A nanobody against a Fictibacillus DUF4279 domain

The nanobody covers a face of β-strands and their neighbouring loops on a DUF4279 domain-containing protein from an unclassified Fictibacillus. Aromatic side chains lie among acidic and basic ones there, so both shape and charge are in play. All structures and binding effects described here are computed, and none has been measured.

Target: MNETQVKVYFSLFGDDFQINEVTRRLEVIPTDSYKKGDLISANSSIHRKETSWDYGTDYQNSLDVNEQLQQVMNQLRDKCSVINELQAEFGLASKIYIVIAMVNGQAPALYLEKDILTFASGIGAEIEVDFV

Starting nanobody: EVQLQASGGGLVQAGGSLRLSCAASRSIRGFRSMGWYRQAPGKQRELVASIVRYGSTDYPDSVKGRFAISRDNAENTVYLQMNSLKPEDTAVYYCNTESASRRDFWGQGTQVTVSS

Predicted complex (target, then binder):
């Protein structure tokens, strides 16, 4: 890849819960999901240690993480109440991941707008930036 | 990229104890989960302990009651306390974490050898 890439996803996770029930309650189709105990991939011996429901982007050429953050927010900004219900009912936690693959030293703008901060705070989500 | 390196292995007599340490290239406070794995010659790598951020632990029956995983965020370290060691525990031990960007990377582990 010749350009810096950004991937952003929201993760709702816990020990063992019904992924399909989360999908039904949120009315959002997850972009990825896995159960505790699954192998990370066919060629790995690493097992998933928690169950997860994820909604996010693929890697995209980007010099501004908000381009990917807003794609996630477009689906989730009005779901705080349901997310909080699910967290309480199933003992789940939540995180927003910003994954940055830098190329040629070009860092993307990393700026957290008020709507992201309000959303994360409203559901108790942490925000994690990961450089790859 | 997060890198995890196991250390603390050695030679110990059956019935003895060892404590392994897992050093991380960045703070472990934010990790959702950590695991200890082992691989004996000619065998597949197996999970022997896992811990999630809020402290829940899991162990296979082969080590349950003998091994204890813990994390110390202040020391930036994950530990595996191994008690009542048996010759069958002889293996190279590795630690690992699950992250969004994880590749299947197994850094150098630490050799544990249990003599009868």
């Amino acid at each position: 890849m010749n350009e810096t890439q950004v991937k952003v996803y929201f993760s709702l996770f816990g020990d063992d819960f019904q992924i399909n029930e989360v999908t039904r309650r949120l009315e959002v189709i997850p972009t990825d999901s896995y159960k505790k105990g699954d192998l990370i991939s066919a060629n790995s011996s690493i097992h998933r240690k928690e169950t997860s429901w994820d909604y996010g982007t693929d890697y995209q050429n980007s010099l501004d993480v908000n381009e990917q953050l807003q794609q996630v927010m477009n689906q989730l900004r009005d779901k705080c109440s349901v997310i909080n219900e699910l967290q309480a009912e199933f003992g789940l936690a939540s995180k927003i991941y910003i994954v940055i693959a830098m190329v040629n030293g070009q860092a993307p703008a990393l700026y957290l707008e008020k709507d992201i901060l309000t959303f994360a705070s409203g559901i108790g989500a942490e925000i994690e930036v990961d450089f790859v | 990229e997060v890198q995890l390196q196991a250390s603390g292995g050695g030679l110990v007599q059956a019935g003895g104890s060892l404590r392994l340490s897992c050093a991380a290239s960045r703070s472990i406070r934010g990790f959702r989960s950590m695991g200890w794995y082992r691989q004996a010659p000619g065998k597949q790598r197996e999970l022997v302990a896992s811990i999630v951020r809020y402290g829940s632990t899991d162990y296979p029956d082969s080590v349950k009651g003998r091994f204890a995983i813990s994390r110390d965020n202040a020391e930036n370290t994950v530990y595996l306390q191994m008690n009542s060691l048996k010759p069958e525990d002889t293996a190279v031990y590795y630690c690992n974490t699950e992250s969004a960007s994880r590749r299947d990377f197994w850094g150098q582990g630490t050799q544990v050898t249990v003599s009868s």

Residues are numbered sequentially along each chain, without an antibody numbering scheme. Every substitution is in the binder, and each round is compared with the incumbent, the best design up to that point.

1. Consider S101D in CDR3, where the serine only grazes the target's Tyr59, Val99, Asp130 and Val132. Predicted binding improves greatly, and this becomes the incumbent. The aspartate forms a salt bridge with target Lys7, hydrogen-bonds to Tyr59 and packs against it and both valines, probably supplying a charge partner that serine could not. Binder Arg32 also shifts, leaving target Ser11 and Phe13 and gaining Tyr9 and Asp54.

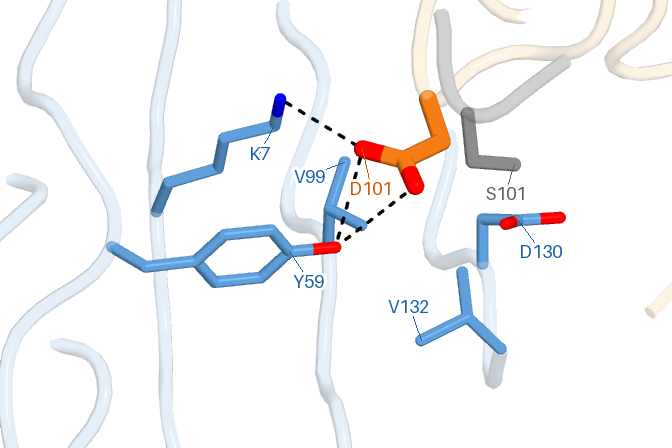
S101D near target Lys7, Tyr59, Val99, Asp130 and Val132, with the old side chain gray, the new one orange and target residues blue. Dashes in these pictures mark polar contacts in a single prediction; the text follows the consensus of the predictions, so the two can differ.

2. R32K, S33R and V52I come together. Binder Arg32 hydrogen-bonds to target Tyr9, Tyr34 and Ser52 and pairs with Asp54; binder Ser33 and Val52 rest on target Lys49, the valine also on Glu50. Predicted binding afterwards is far worse than the incumbent's. No reliable pose emerges, so there are no new contacts to read and no way to apportion blame.

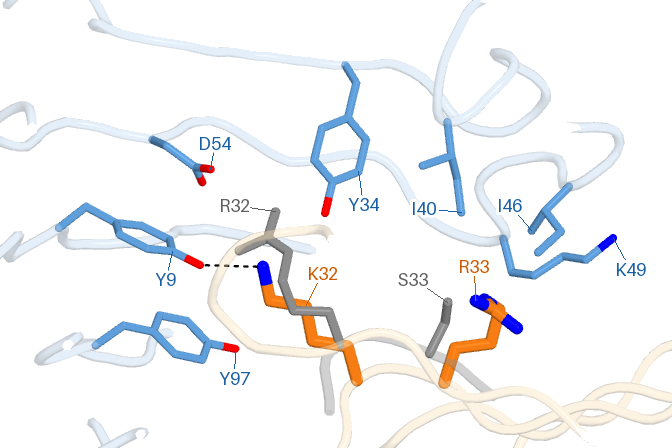
R32K and S33R near target Tyr9, Tyr34, Lys49 and Asp54.

3. Y54S, R102K and D104L are worth a look. Binder Tyr54 lies against target Phe13, Gly14, Asp15 and Glu50. Binder Arg102 pairs with target Asp32 and Asp54 but sits near the like-charged Lys7, while binder Asp104 touches target Ile40 and pairs with Arg48. The trio improves predicted binding and is carried forward. Lys102 keeps the acidic partners and packing on target Tyr9 without crowding Lys7, Leu104 stays on Ile40, and binder Ser54 makes little contact. Relief of repulsion may help, but no substitution is isolated.

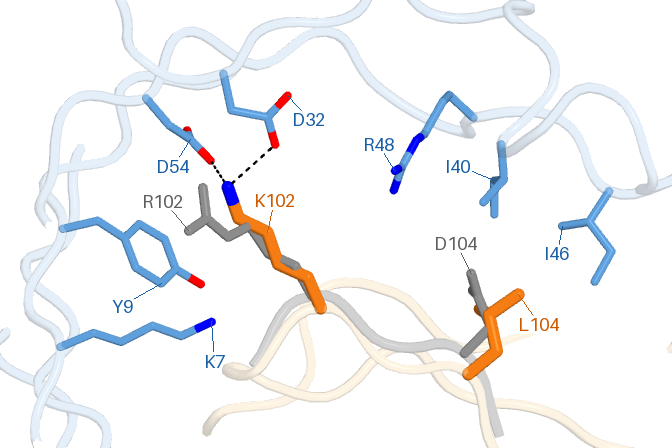
R102K and D104L near target Lys7, Tyr9, Asp32, Ile40, Arg48 and Asp54.

4. Consider R32E, which reverses the charge of the CDR1 residue engaging target Tyr9, Tyr34, Ser52 and Asp54. Predicted binding worsens sharply, and the incumbent stays. The glutamate loses those interactions and lies near target Glu50. This acidic, hydroxyl-lined site appears to need a positive hydrogen-bond donor, which glutamate is not.

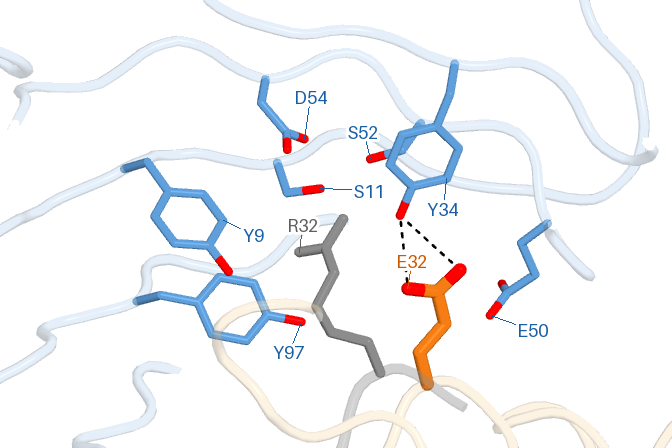
R32E near target Tyr9, Tyr34, Glu50, Ser52 and Asp54.

5. R32N and D101S replace the arginine paired with target Asp54 and the aspartate paired with target Lys7. Binding is predicted to be far worse than the incumbent's. Asn32 hydrogen-bonds to target Tyr97 instead, and Ser101 to target Asp130. These neutral contacts apparently cannot replace the salt bridges, though this round does not separate the losses.

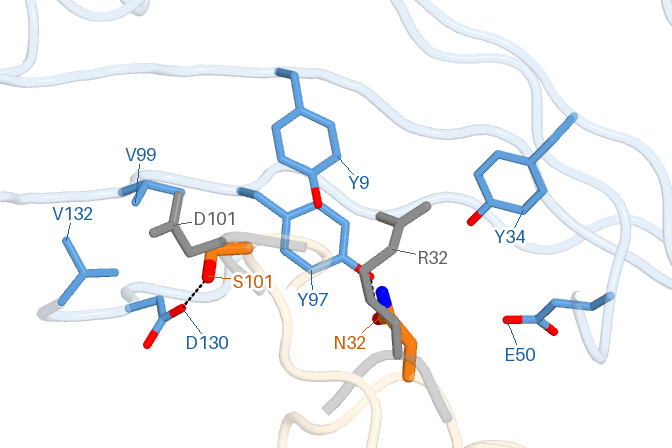
D101S and R32N near target Tyr9, Tyr34, Tyr97, Val99 and Asp130.

6. R32N and D101S are worth another look alongside D58Y in CDR2. The same salt bridges are at stake, whereas binder Asp58 only brushes target Lys36. The combination severely impairs predicted binding. Tyr58 hydrogen-bonds to target Asp15 and the Lys49 backbone and packs against Lys36 and Lys49, but whatever that contributes does not make up for the other changes.

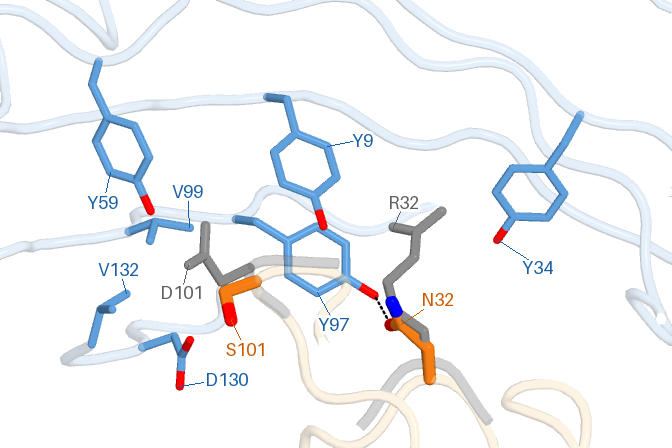
R32N and D101S near target Tyr9, Tyr34, Tyr59, Tyr97 and Asp130.

7. Consider R26S, which removes a CDR1 arginine that pairs with target Asp130 and hydrogen-bonds to the Phe131 backbone. Predicted binding is essentially unchanged, and the incumbent is kept. The serine makes no lasting contact. Perhaps the arginine's interactions are exposed enough that water replaces them cheaply; a salt bridge need not be an anchor.

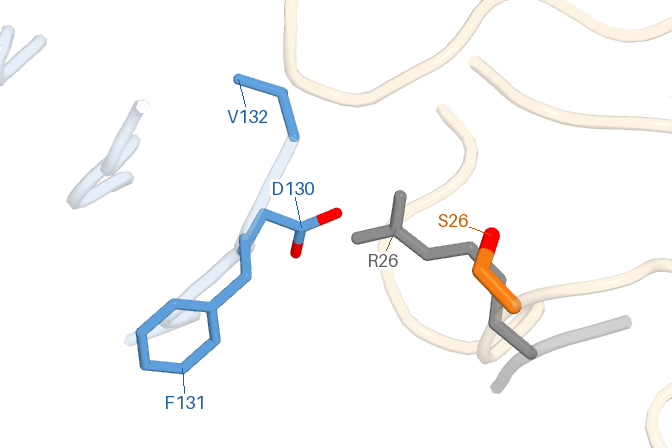
R26S near target Asp130, Phe131 and Val132.

8. D101S now comes alone, replacing the aspartate that engages target Lys7, Tyr59, Val99 and Val132. Predicted binding is worse than the incumbent's. Serine retains only a backbone hydrogen bond to Lys7, which supports a role for the carboxylate. The drop is smaller than in round 5, suggesting that R32N carries its own cost.

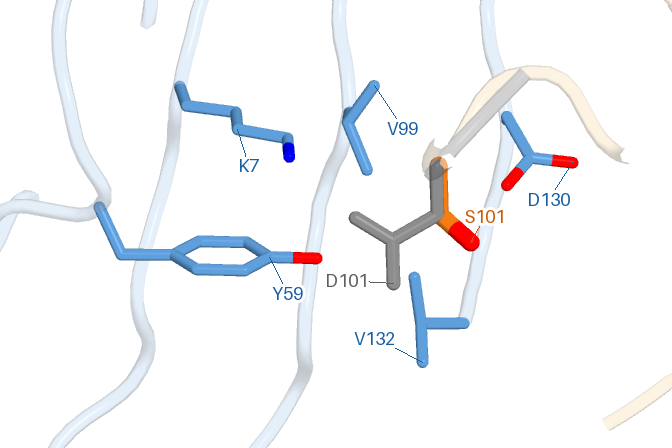
D101S near target Lys7, Tyr59, Val99, Asp130 and Val132.

9. A100I is worth a look, since this CDR3 alanine packs against target Tyr97 and Asp130 while its backbone hydrogen-bonds to Tyr9. The substitution impairs predicted binding. Isoleucine keeps those contacts and adds target Val99 and Glu128, but binder Arg29 loses its backbone bond to target Lys95. Extra bulk may disturb the seating of the neighbouring loop, despite the added contact.

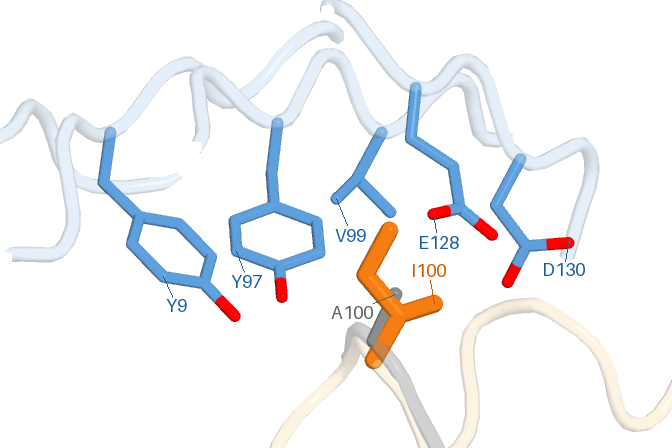
A100I near target Tyr9, Tyr97, Val99, Glu128 and Asp130.

10. Consider R29S with D58Y. Binder Arg29 holds target Lys95 through its backbone, and binder Asp58 only skims target Lys36. Predicted binding improves, and the pair joins the incumbent. Ser29 keeps the backbone bond and hydrogen-bonds to target Glu128, as does the backbone of binder Gly30. Tyr58 again engages target Asp15, Lys36 and Lys49, its ring plausibly suiting the long lysine stems. Either substitution, or both, could account for the gain.

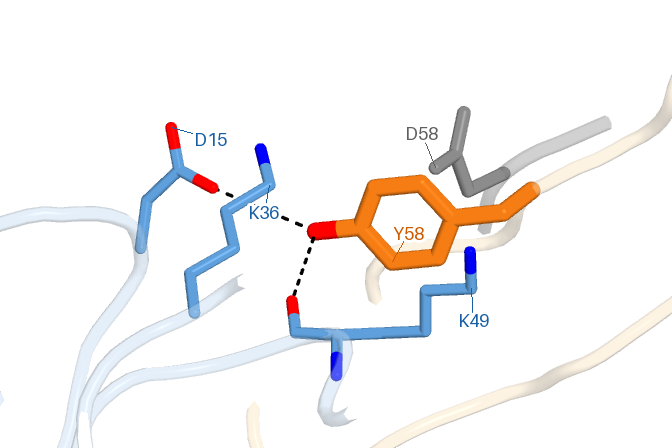
D58Y near target Asp15, Lys36 and Lys49.

11. A100M and D101R alter the alanine against target Tyr97 and the aspartate paired with target Lys7. Predicted binding falls far below the incumbent's. Met100 packs more widely but loses the backbone bond to target Tyr9, and Arg101 brings positive charge up to Lys7. Binder Tyr58 also lets go of target Lys36 and Lys49. Repulsion and bulk are both plausible causes.

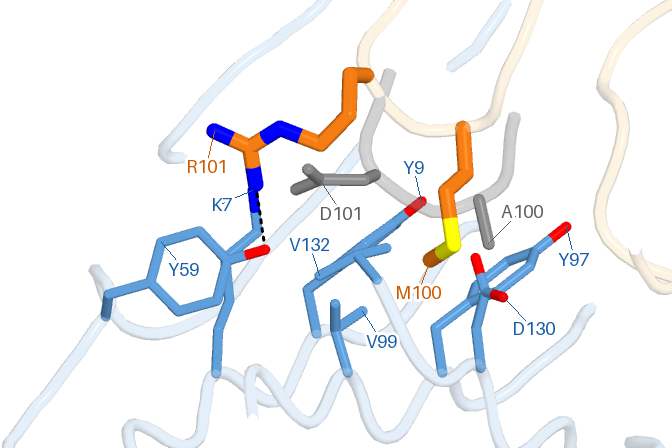
D101R and A100M near target Lys7, Tyr9, Tyr59, Tyr97 and Val99.

12. N96L is worth a look, as this CDR3 asparagine makes only glancing contact with target Ile46. It leaves predicted binding about level, so the incumbent stands. Leucine does pack against Ile46, a reasonable hydrophobic match, but the contact seems to add little.

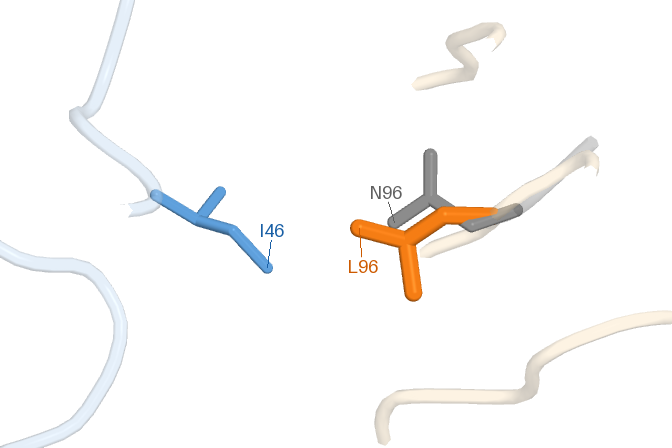
N96L beside target Ile46.

13. Consider R53N in CDR2. The arginine hydrogen-bonds to target Ser11, Ser52 and Tyr97, packs against Phe13 and pairs with Glu50. Predicted binding worsens greatly. Asparagine bonds to target Lys95 and Tyr97 but gives up the rest, and binder Tyr58 loses its hold on target Lys36 and Lys49. Arginine's reach and its flat, charged tip probably let it serve all those partners at once.

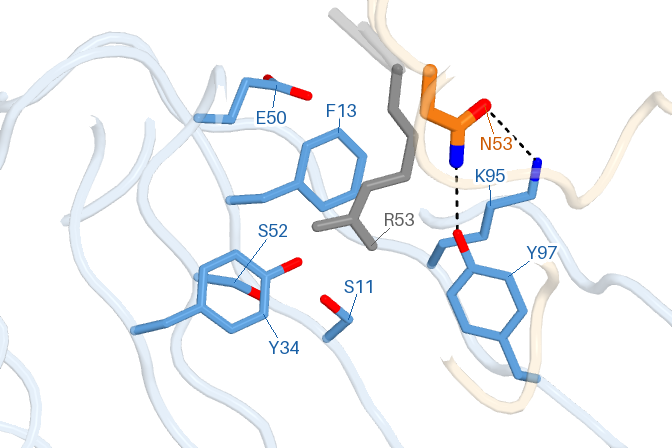
R53N near target Ser11, Phe13, Glu50, Ser52, Lys95 and Tyr97.

14. S50T, R53Y and S54G all change CDR2. Binder Ser50 grazes target Lys49 and binder Ser54 grazes target Phe13 and Glu50, while binder Arg53 holds the network just described. Predicted binding is far worse than the incumbent's. The pose moves: Thr50 meets target Lys49, Tyr53 packs against target Phe13 and Ala93 and bonds to Glu126, and Gly54 has no stable contact. Given round 13, losing the arginine is the likeliest cause, though it is not isolated here.

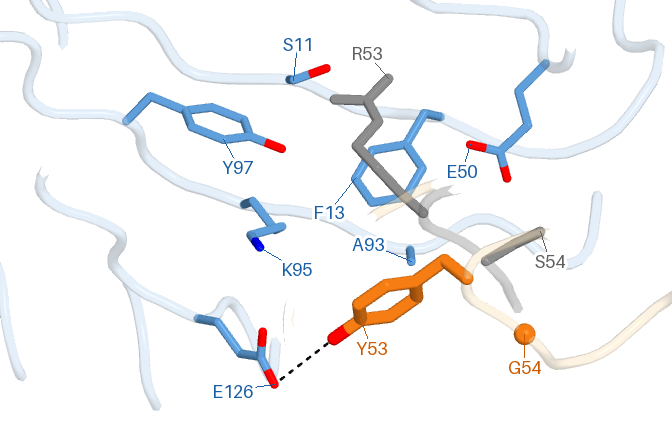
R53Y and S54G near target Ser11, Phe13, Glu50, Ala93 and Glu126.

15. R53K, N96S and D101V are worth a look. They replace the arginine paired with target Glu50, the asparagine brushing target Ile46 and the aspartate paired with target Lys7. Together they badly impair predicted binding, and no trustworthy pose is found. Earlier rounds point to binder positions 53 and 101, but whether lysine alone could stand in for Arg53 remains open.

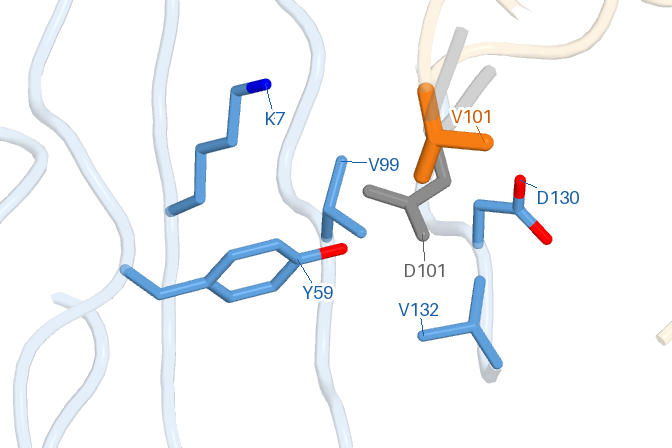
D101V near target Lys7, Tyr59, Val99, Asp130 and Val132.

16. Consider G30H, at the CDR1 glycine whose backbone hydrogen-bonds to target Glu128. Predicted binding worsens steeply, and the incumbent stays. Histidine packs against Glu128, but the backbone bond goes, as do binder Ser29's bonds to target Lys95 and Glu128. The loop probably needs glycine's small size or flexibility to lie this close.

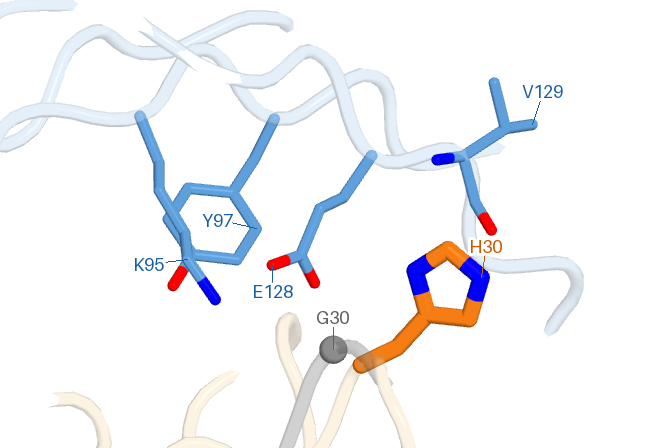
G30H near target Lys95, Tyr97, Glu128 and Val129.

The best design overall is the incumbent from round 10, carrying R29S, Y54S, D58Y, S101D, R102K and D104L. It has a confidently modelled interface and is predicted to bind far better than the starting nanobody.

Final nanobody: EVQLQASGGGLVQAGGSLRLSCAASRSISGFRSMGWYRQAPGKQRELVASIVRSGSTYYPDSVKGRFAISRDNAENTVYLQMNSLKPEDTAVYYCNTESADKRLFWGQGTQVTVSS

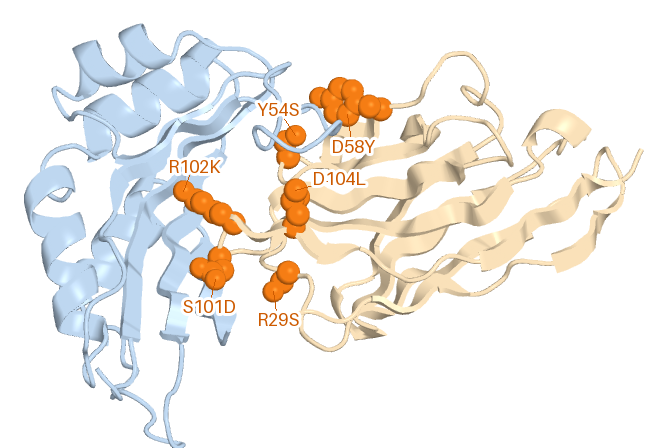
The final complex, with the target pale blue, the binder pale orange and side chains that differ from the start as orange spheres.

For this target, the predictions favor precisely placed charges. Binder position 101 wants aspartate, facing target Lys7 and Tyr59. Binder position 32 wants arginine, reaching target Asp54 and the surrounding hydroxyls, and position 53 wants another arginine, spanning target Ser11, Phe13, Glu50, Ser52 and Tyr97. Close to the strands, small residues are preferred: glycine at binder position 30 and alanine at 100.

The favored design also has binder Ser29 at target Glu128, Tyr58 across target Lys36 and Lys49, Lys102 at target Asp32 and Asp54, Leu104 on target Ile40, and a serine at binder position 54. Support for these comes only from combined substitutions. Binder positions 26 and 96 appear more forgiving.

The predictions argue against neutralizing or reversing the key charges, bringing positive charge close to target Lys7, and enlarging binder residues 30 or 100 for the sake of extra packing.